# A minibinder against a bacterial four-helix bundle protein

The starting design is a 72-residue helical minibinder that lays its second and third helices against the target, a bacterial four-helix bundle protein.

Target sequence: MNSTTKNAPQKTTSASCSAEAQSNKISSFRDLIIWQRSMAIAKEVYAATKQFPREELYGLTSQLRRCSVSVPSNIAEGFKRWHKTELKQFLNISAGSLAELETQILLARSFNYIDAGKADCILKEIFSCEKMISKFASKY

Starting design: QPLSLAERSARYRRRVARAEANGDDEEARVVALQQMDDIIAAIIDSGDDSPENQELERQAEDIFDRAWSRIQ

This is the structural model for those sequences.
Amino acid sequence: MNSTTKNAPQKTTSASCSAEAQSNKISSFRDLIIWQRSMAIAKEVYAATKQFPREELYGLTSQLRRCSVSVPSNIAEGFKRWHKTELKQFLNISAGSLAELETQILLARSFNYIDAGKADCILKEIFSCEKMISKFASKY
Amino acid sequence: QPLSLAERSARYRRRVARAEANGDDEEARVVALQQMDDIIAAIIDSGDDSPENQELERQAEDIFDRAWSRIQ
């Protein structure tokens, strides 16, 4: 008995049916542009904060990272609930986090922690995401 | 060759109608959400709030409201 026989690919590759069964309705928010863009903002914030001064590790670095993760997290939670009232509540939380993130990016730029061009790119993405949320929330 | 927003919207409407006909409420809700997401992103990215795009958004909103009813 060896792993080669256990790994008979044809039996494993017929798992396309299980992949379709795992086409999961629970994670449907992952296909949403609004969620994907908010995840991209969080990734950019993590990258930008890597170069922050070490004294900011538990200051702006931590605050920016926590705030940026809050945006996609609340979008996902709102859409997971499958109720319009709860969706609006969580989208409003995400909008608040985006406003906080905008403020903190502007502050970090003023300290020259972030290159001005990079900060402007992140701010543009924040503004686009705020507009998407506003349109979604205004429909409830 | 990418589909236009109108063509994608028509595809979403057919998928929702099929899900509703099959009694698949979860699929109808998912597709209705995907349609709203796509249309909103496209309008924001283009800045094109033409009457045609406004009608696509209105249709998507009606479908979303139906699929995401509070009544369970």

Binder helix 2 runs from target W82, across a hydrophobic patch around target L32, F79 and F136, to target M132. Helix 3 adds salt bridges to target lysines, and the binder's tail rests on the target's W82–H83 loop. All structures here are modelled, and the effect of each substitution is deduced from those predictions rather than measured.

## The hydrophobic contacts and the W82 loop

The first mutant, I44Q+F64D+W68Q, replaces side chains that lie against target K131 and M132 (I44), target K84, L87 and Y140 (F64), and target W82, H83 and K84 (W68). It ranks far worse than the start. The model cannot place it reliably, probably because so much nonpolar surface turns polar at once.

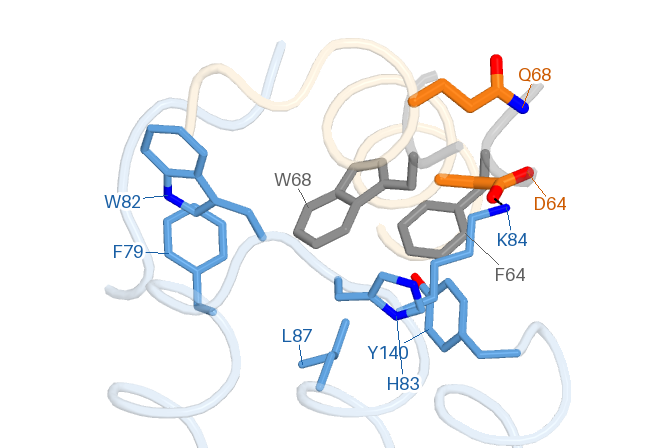
W68Q and F64D near target W82, K84 and Y140, with old side chains gray, new ones orange and target residues blue. In every panel, a dashed line is a polar contact in that particular model; the discussion ignores those that don't recur across predictions.

In R29L+A41G+Q72R, the original R29 leans on target W82, A41 sits against target I33 and M132, and Q72 grazes target H83. The combination is predicted to be very harmful. Again no dependable pose emerges; glycine may loosen helix 2, but its share cannot be separated.

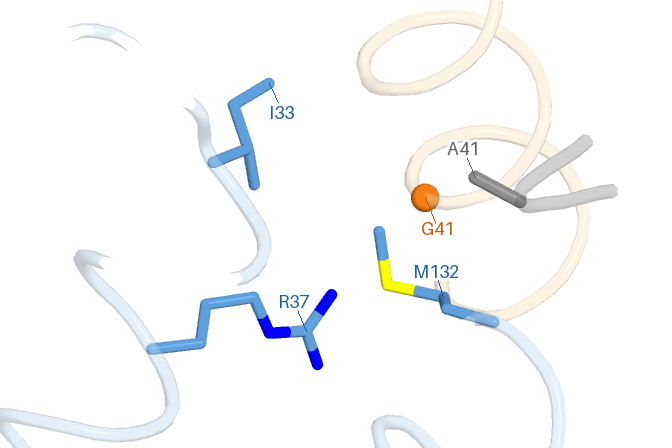
A41G beside target I33, R37 and M132.

R29Y alone changes the arginine lying on target W82, and is computed to be unfavorable. Tyrosine still meets that tryptophan, but binder L33 loses target L32. A flexible cation may suit the indole ring better than a rigid aromatic does.

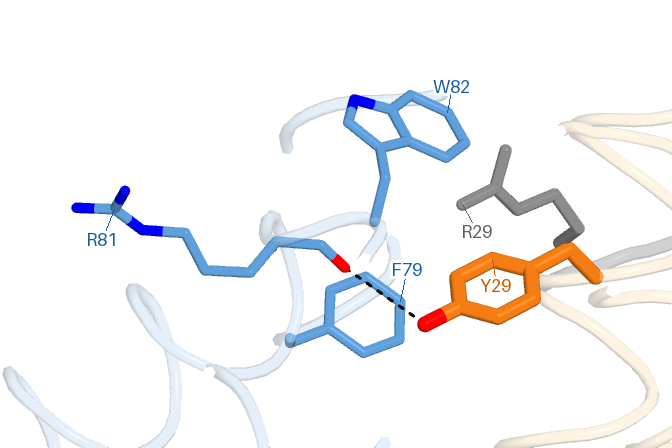
R29Y near target R81 and W82, with the old binder laid onto the new pose.

## Helix 2 across the central patch

V30I+L33Q+D45N alters a valine on target W82, a leucine among target L32, F79 and F136, and an aspartate paired with target R37. It is expected to hurt badly. I30 shifts to target K25 and S28, Q33 keeps only target F79, and N45 trades the salt bridge for hydrogen bonds. An amide in the hydrophobic patch is a likely liability.

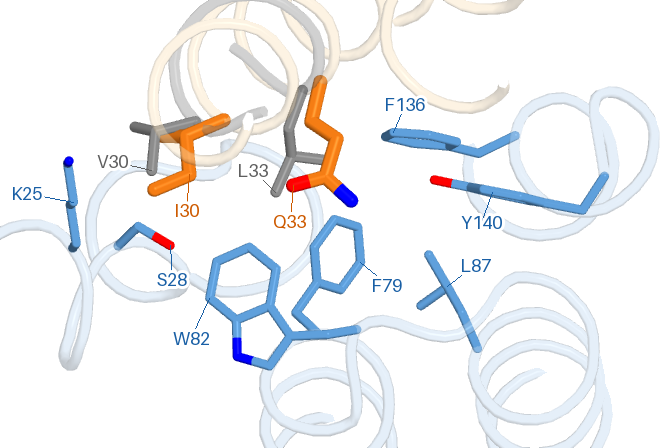
L33Q and V30I among target K25, S28, F79 and F136.

R29D+L33F+D37Q revisits R29, on target W82, and L33, in the patch. It also replaces D37, which touches target L32, I33 and F136 and hydrogen-bonds to the backbone of target I33 and I34. This mutant ranks much worse. F33 moves toward target W82 and L87, Q37 holds only target I34, and neighboring contacts rearrange, suggesting that the larger side chains disturb the seating of helix 2.

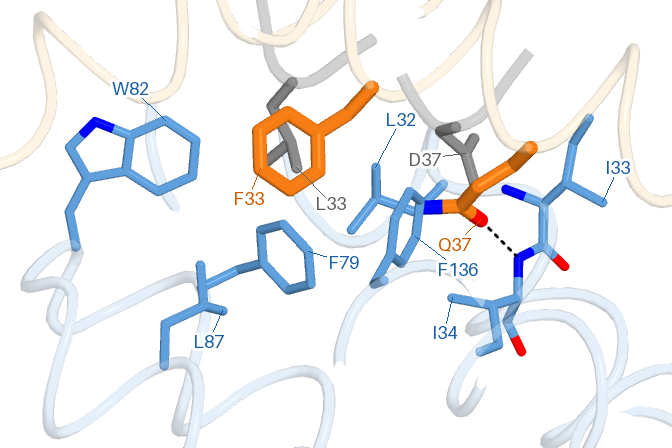
D37Q and L33F near target I33, I34, F79 and W82.

D37T changes only that backbone-bonding aspartate, and is predicted to weaken binding. Threonine merely brushes target L32, I33 and I34. It gives up the hydrogen bonds, and its branched side chain may also fit this helical site poorly.

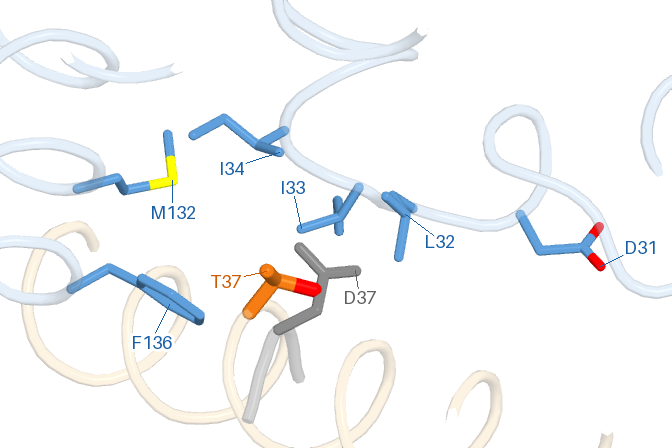
D37T facing target L32, I33 and I34.

Q34R+A41H+E57N replaces a glutamine skimming target D31, the alanine against target I33 and M132, and a glutamate paired with target K135. The result is computed to be strongly unfavorable. With no trustworthy pose, crowding by histidine and the loss of a charge pair remain conjectures.

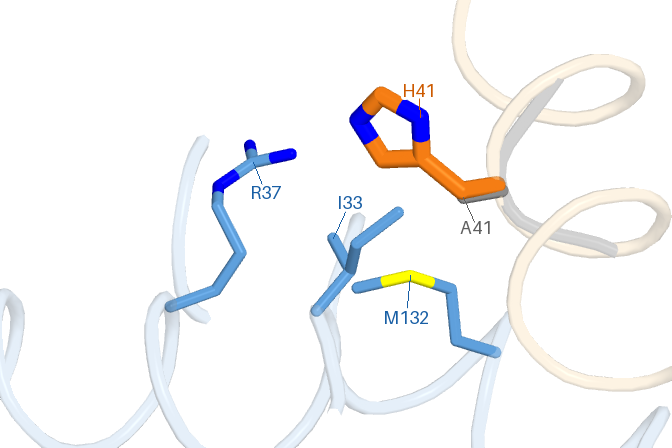
A41H beside target I33, R37 and M132.

D24N+D37S+I40F combines a loop position lacking stable contact, the aspartate on the backbone of target I33 and I34, and an isoleucine against target M132, K135 and F136. It ranks worse. Serine preserves both backbone bonds, so these evidently do not guarantee a good result. F40 keeps target K135 and F136 but loses target M132, and the contacts single out no cause.

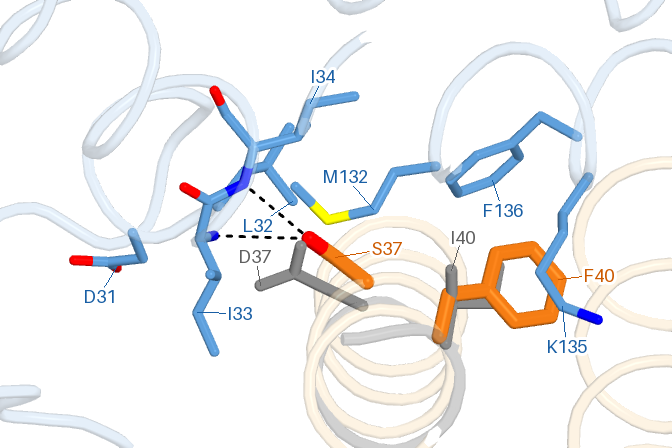
D37S and I40F near target I33, I34, K135 and F136.

In D24L+V30A+Q34I, the original D24 has no lasting partner, V30 rests on target W82, and Q34 just reaches target D31. The mutant is predicted to be helpful and becomes the running best. L24 remains free, A30 settles on target F79, I34 lies against target D31, and binder R15 and E27 gain hydrogen bonds to target S27. A smaller residue at 30 may let this end of the helix approach more closely, though no substitution is tested alone.

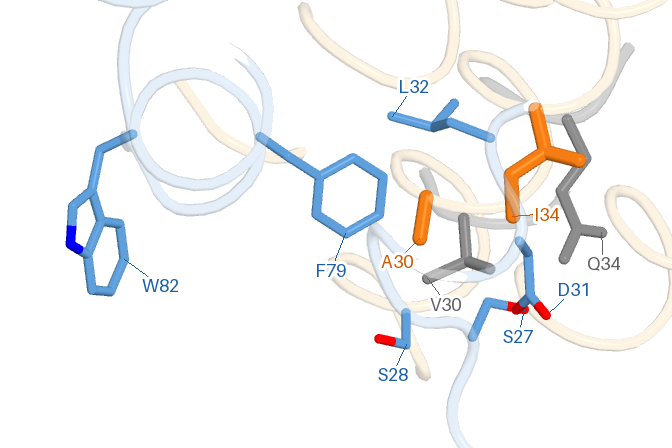
Q34I and V30A near target S27, D31 and F79.

On that background, I40Y replaces the isoleucine against target M132, K135 and F136. It ranks better and is carried forward. Tyrosine lies on target K135 and F136, while binder M36 regains target F136 and binder I34 reaches target L32. The ring probably suits the lysine's aliphatic stem and the neighboring phenylalanine. The earlier phenylalanine came with other substitutions, so it cannot show whether the hydroxyl matters.

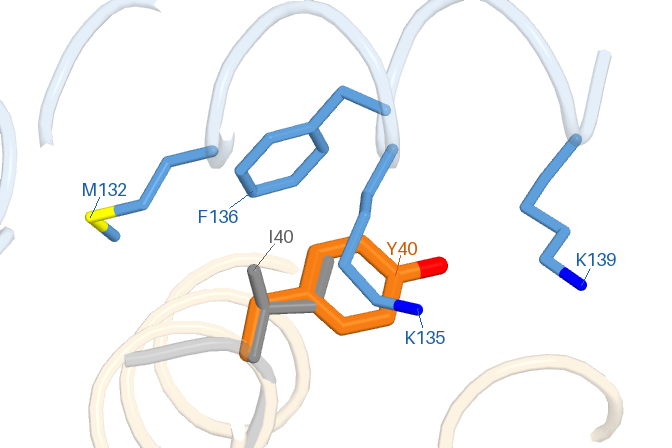
I40Y beside target M132, K135 and F136.

## The S27 loop and the interface rim

E27Y replaces the glutamate that hydrogen-bonds to target S27, including its backbone. It is expected to hurt relative to the running best. Tyrosine still touches the serine but makes neither bond, suggesting that this loop needs a well-placed acceptor more than bulk.

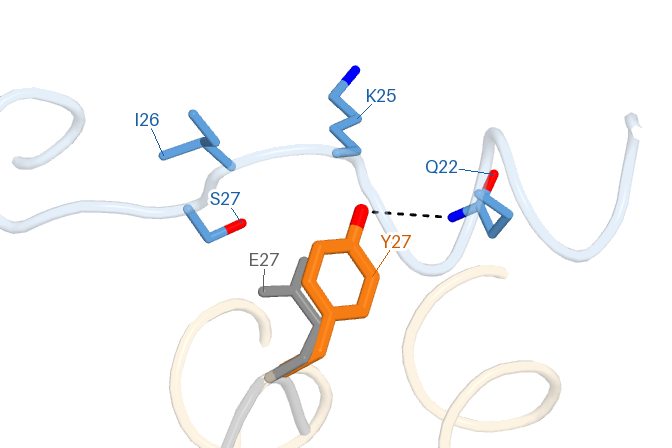
E27Y beside target K25, I26 and S27.

A30L+L33M+I44V changes residues touching target F79 (A30), target F79, L87 and F136 (L33), and target K131, M132 and K135 (I44). It is predicted to weaken binding greatly. L30 and M33 pick up contacts and V44 shifts toward target S128, but binder E27 loses its hydrogen bonds to target S27. Leucine now touches that serine and may wedge the loop away.

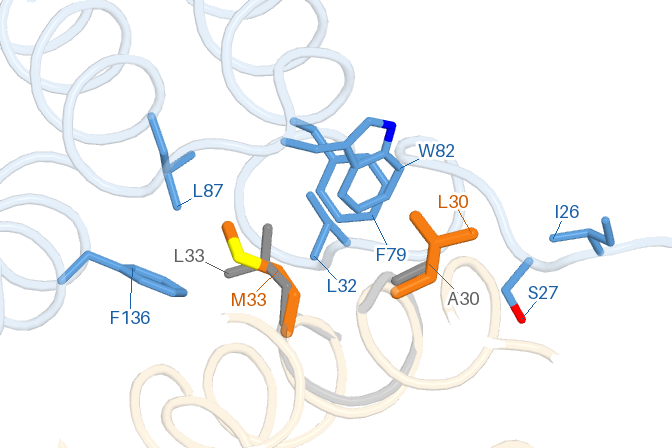
L33M and A30L among target S27, L32, F79 and F136.

I71Y alters a tail residue that lies on target W82 and bonds through its backbone to target H83. It is predicted to be harmless but brings no gain, so the running best stays. Tyrosine hardly reaches either residue, implying that these contacts contribute little.

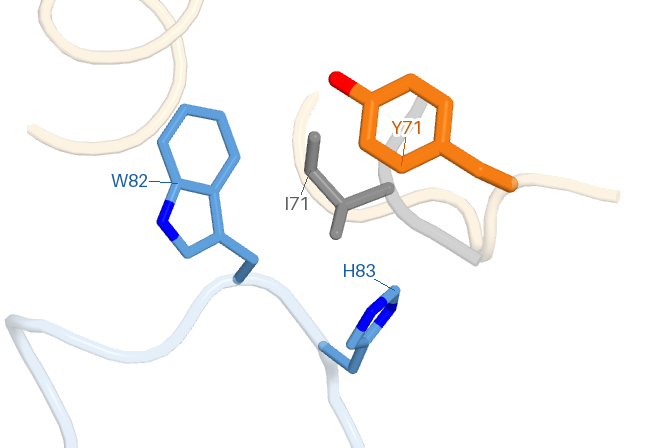
I71Y near target W82 and H83.

E27A+E61V+Q72F replaces the glutamate bonded to target S27, another paired with target K139, and the glutamine grazing target H83. It ranks worse. A27 loses contact, V61 touches target K139 without a salt bridge, and F72 finds target W82. The added aromatic contact apparently cannot offset the lost polar ones.

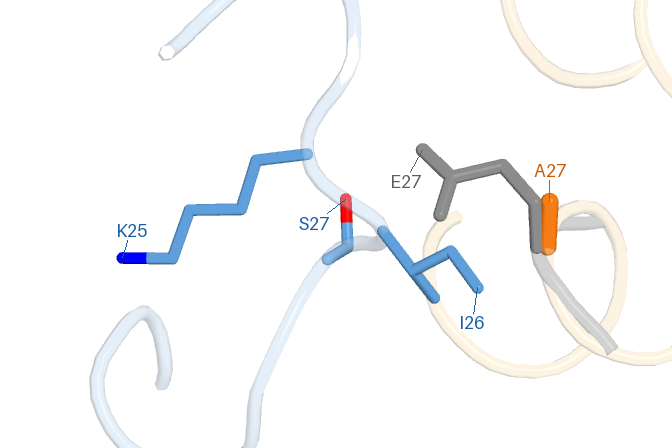
E27A facing target K25, I26 and S27.

E27D shortens the side chain bonded to target S27 by one methylene, keeping its charge. This is computed to be very unfavorable, and the model finds no convincing pose. Reach probably matters, although that does not explain why aspartate fares worse than tyrosine.

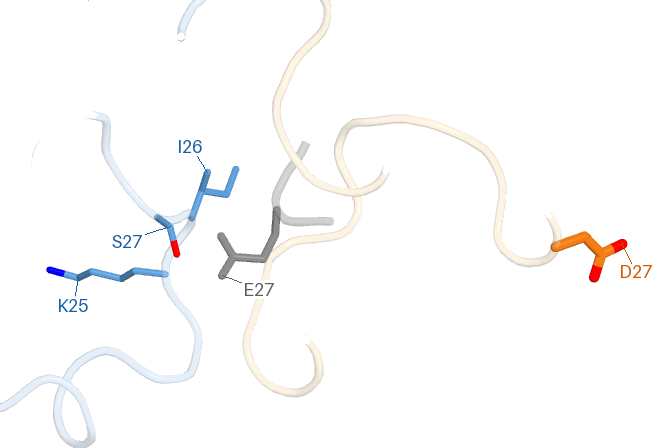
E27D near target K25, I26 and S27, with the mutant laid onto the earlier design's pose.

## The central patch and the flanking lysines

Y40Q+A41I+D65Q changes the tyrosine on target K135 and F136, the alanine on target I33 and M132, and an aspartate paired with target K84. It is predicted to be harmful. Q40 loses target F136, I41 additionally meets target I34, and Q65 retains a hydrogen bond in place of the salt bridge. Losing the ring and the charge pair plausibly outweighs the extra packing.

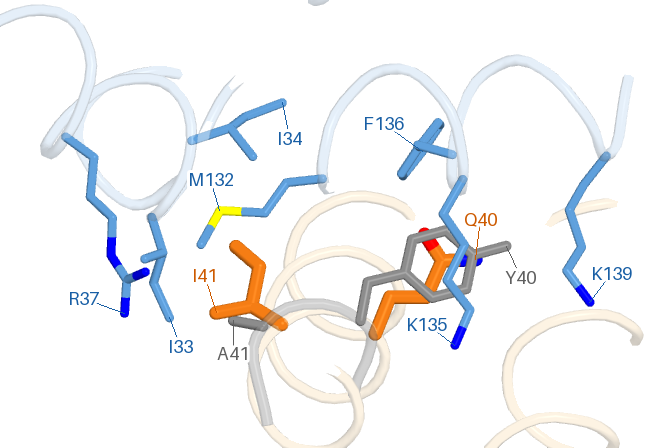
A41I and Y40Q near target I33, M132, K135 and F136.

I34V+D38G+Y40L trims residues touching target D31 and L32 (I34), target I33 (D38), and target K135 and F136 (Y40). It ranks far below the running best. Leucine keeps the tyrosine's partners, but V34 exchanges target L32 for I26, G38 scarcely reaches the target, and the hydrogen bonds to target S27 disappear. Glycine and valine, both poor helix formers, may unsettle helix 2.

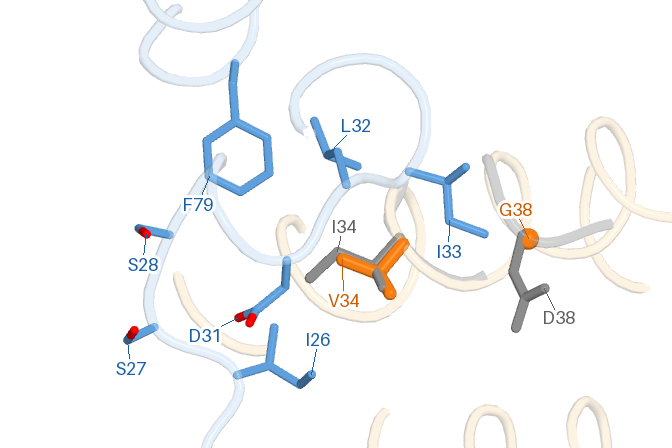
I34V and D38G near target I26, D31, L32 and I33.

E27S+E57M+D65L removes the acids that engage target S27, K135 and K84, respectively. It is expected to hurt severely. S27 and M57 of the binder find no stable partner, and L65 only skims target K139. Losing polar anchors on both helices is the likely cost.

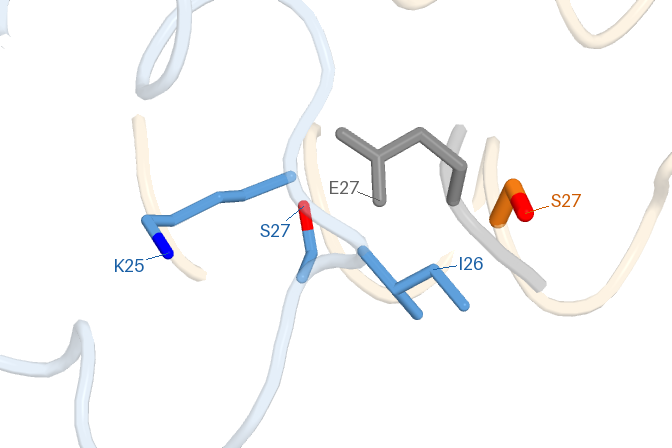
E27S facing target K25, I26 and S27.

D37A+E61H+I71R replaces the aspartate on the backbone of target I33 and I34, the glutamate paired with target K139, and the isoleucine at target W82 and H83. It is predicted to strengthen binding and becomes the running best. A37 makes only light contact, H61 lies against target K139 and Y140, and R71 has no steady partner. Binder R29 gains a bond to the backbone of target R81, and binder F64 reaches target F136. The aspartate's hydrogen bonds are therefore dispensable here. Helix-friendly alanine may spare the cost of burying a charge, but the credit belongs to the set.

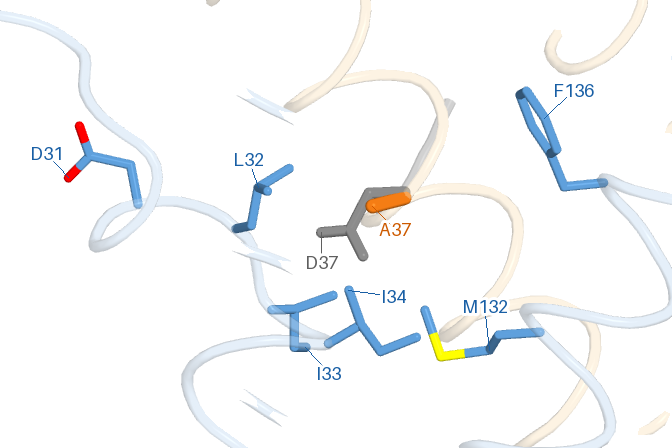
D37A facing target L32, I33 and M132.

## What the target favors

The best design overall carries D24L+V30A+Q34I+D37A+I40Y+E61H+I71R. It ranks far better than the start, with a confidently predicted interface.

Final design: QPLSLAERSARYRRRVARAEANGLDEEARAVALIQMADIYAAIIDSGDDSPENQELERQAHDIFDRAWSRRQ

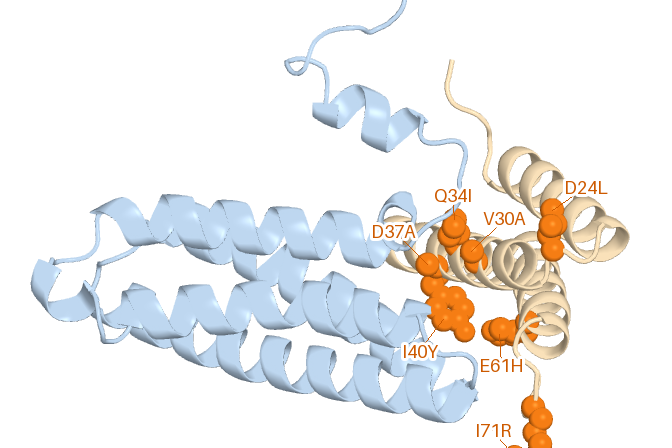
The final complex, with the target pale blue, the binder pale orange and side chains that differ from the start as orange spheres.

The predictions favor a nonpolar face on binder helix 2: L33 and I34 around target L32, and M36, Y40 and I44 along the target helix bearing M132 and F136. Tyrosine at 40 is the one gain traced to a single substitution. Alanines at binder positions 30, 37 and 41 appear to allow a close approach, and binder F64 and W68 cover the region around target K84 and L87, although the evidence for these comes from combined substitutions.

At the rim, the predictions favor glutamate at binder position 27 for target S27 and arginine at 29 for target W82, both supported by single substitutions. Binder D45, E57 and D65 remain paired with target R37, K135 and K84, while position 71 seems tolerant. The models argue against shortening or replacing binder E27 and against threonine at 37. More tentatively, they disfavor bulk at 30 or 41, glycine within helix 2, and polar replacements for the binder's L33, I44, F64 and W68.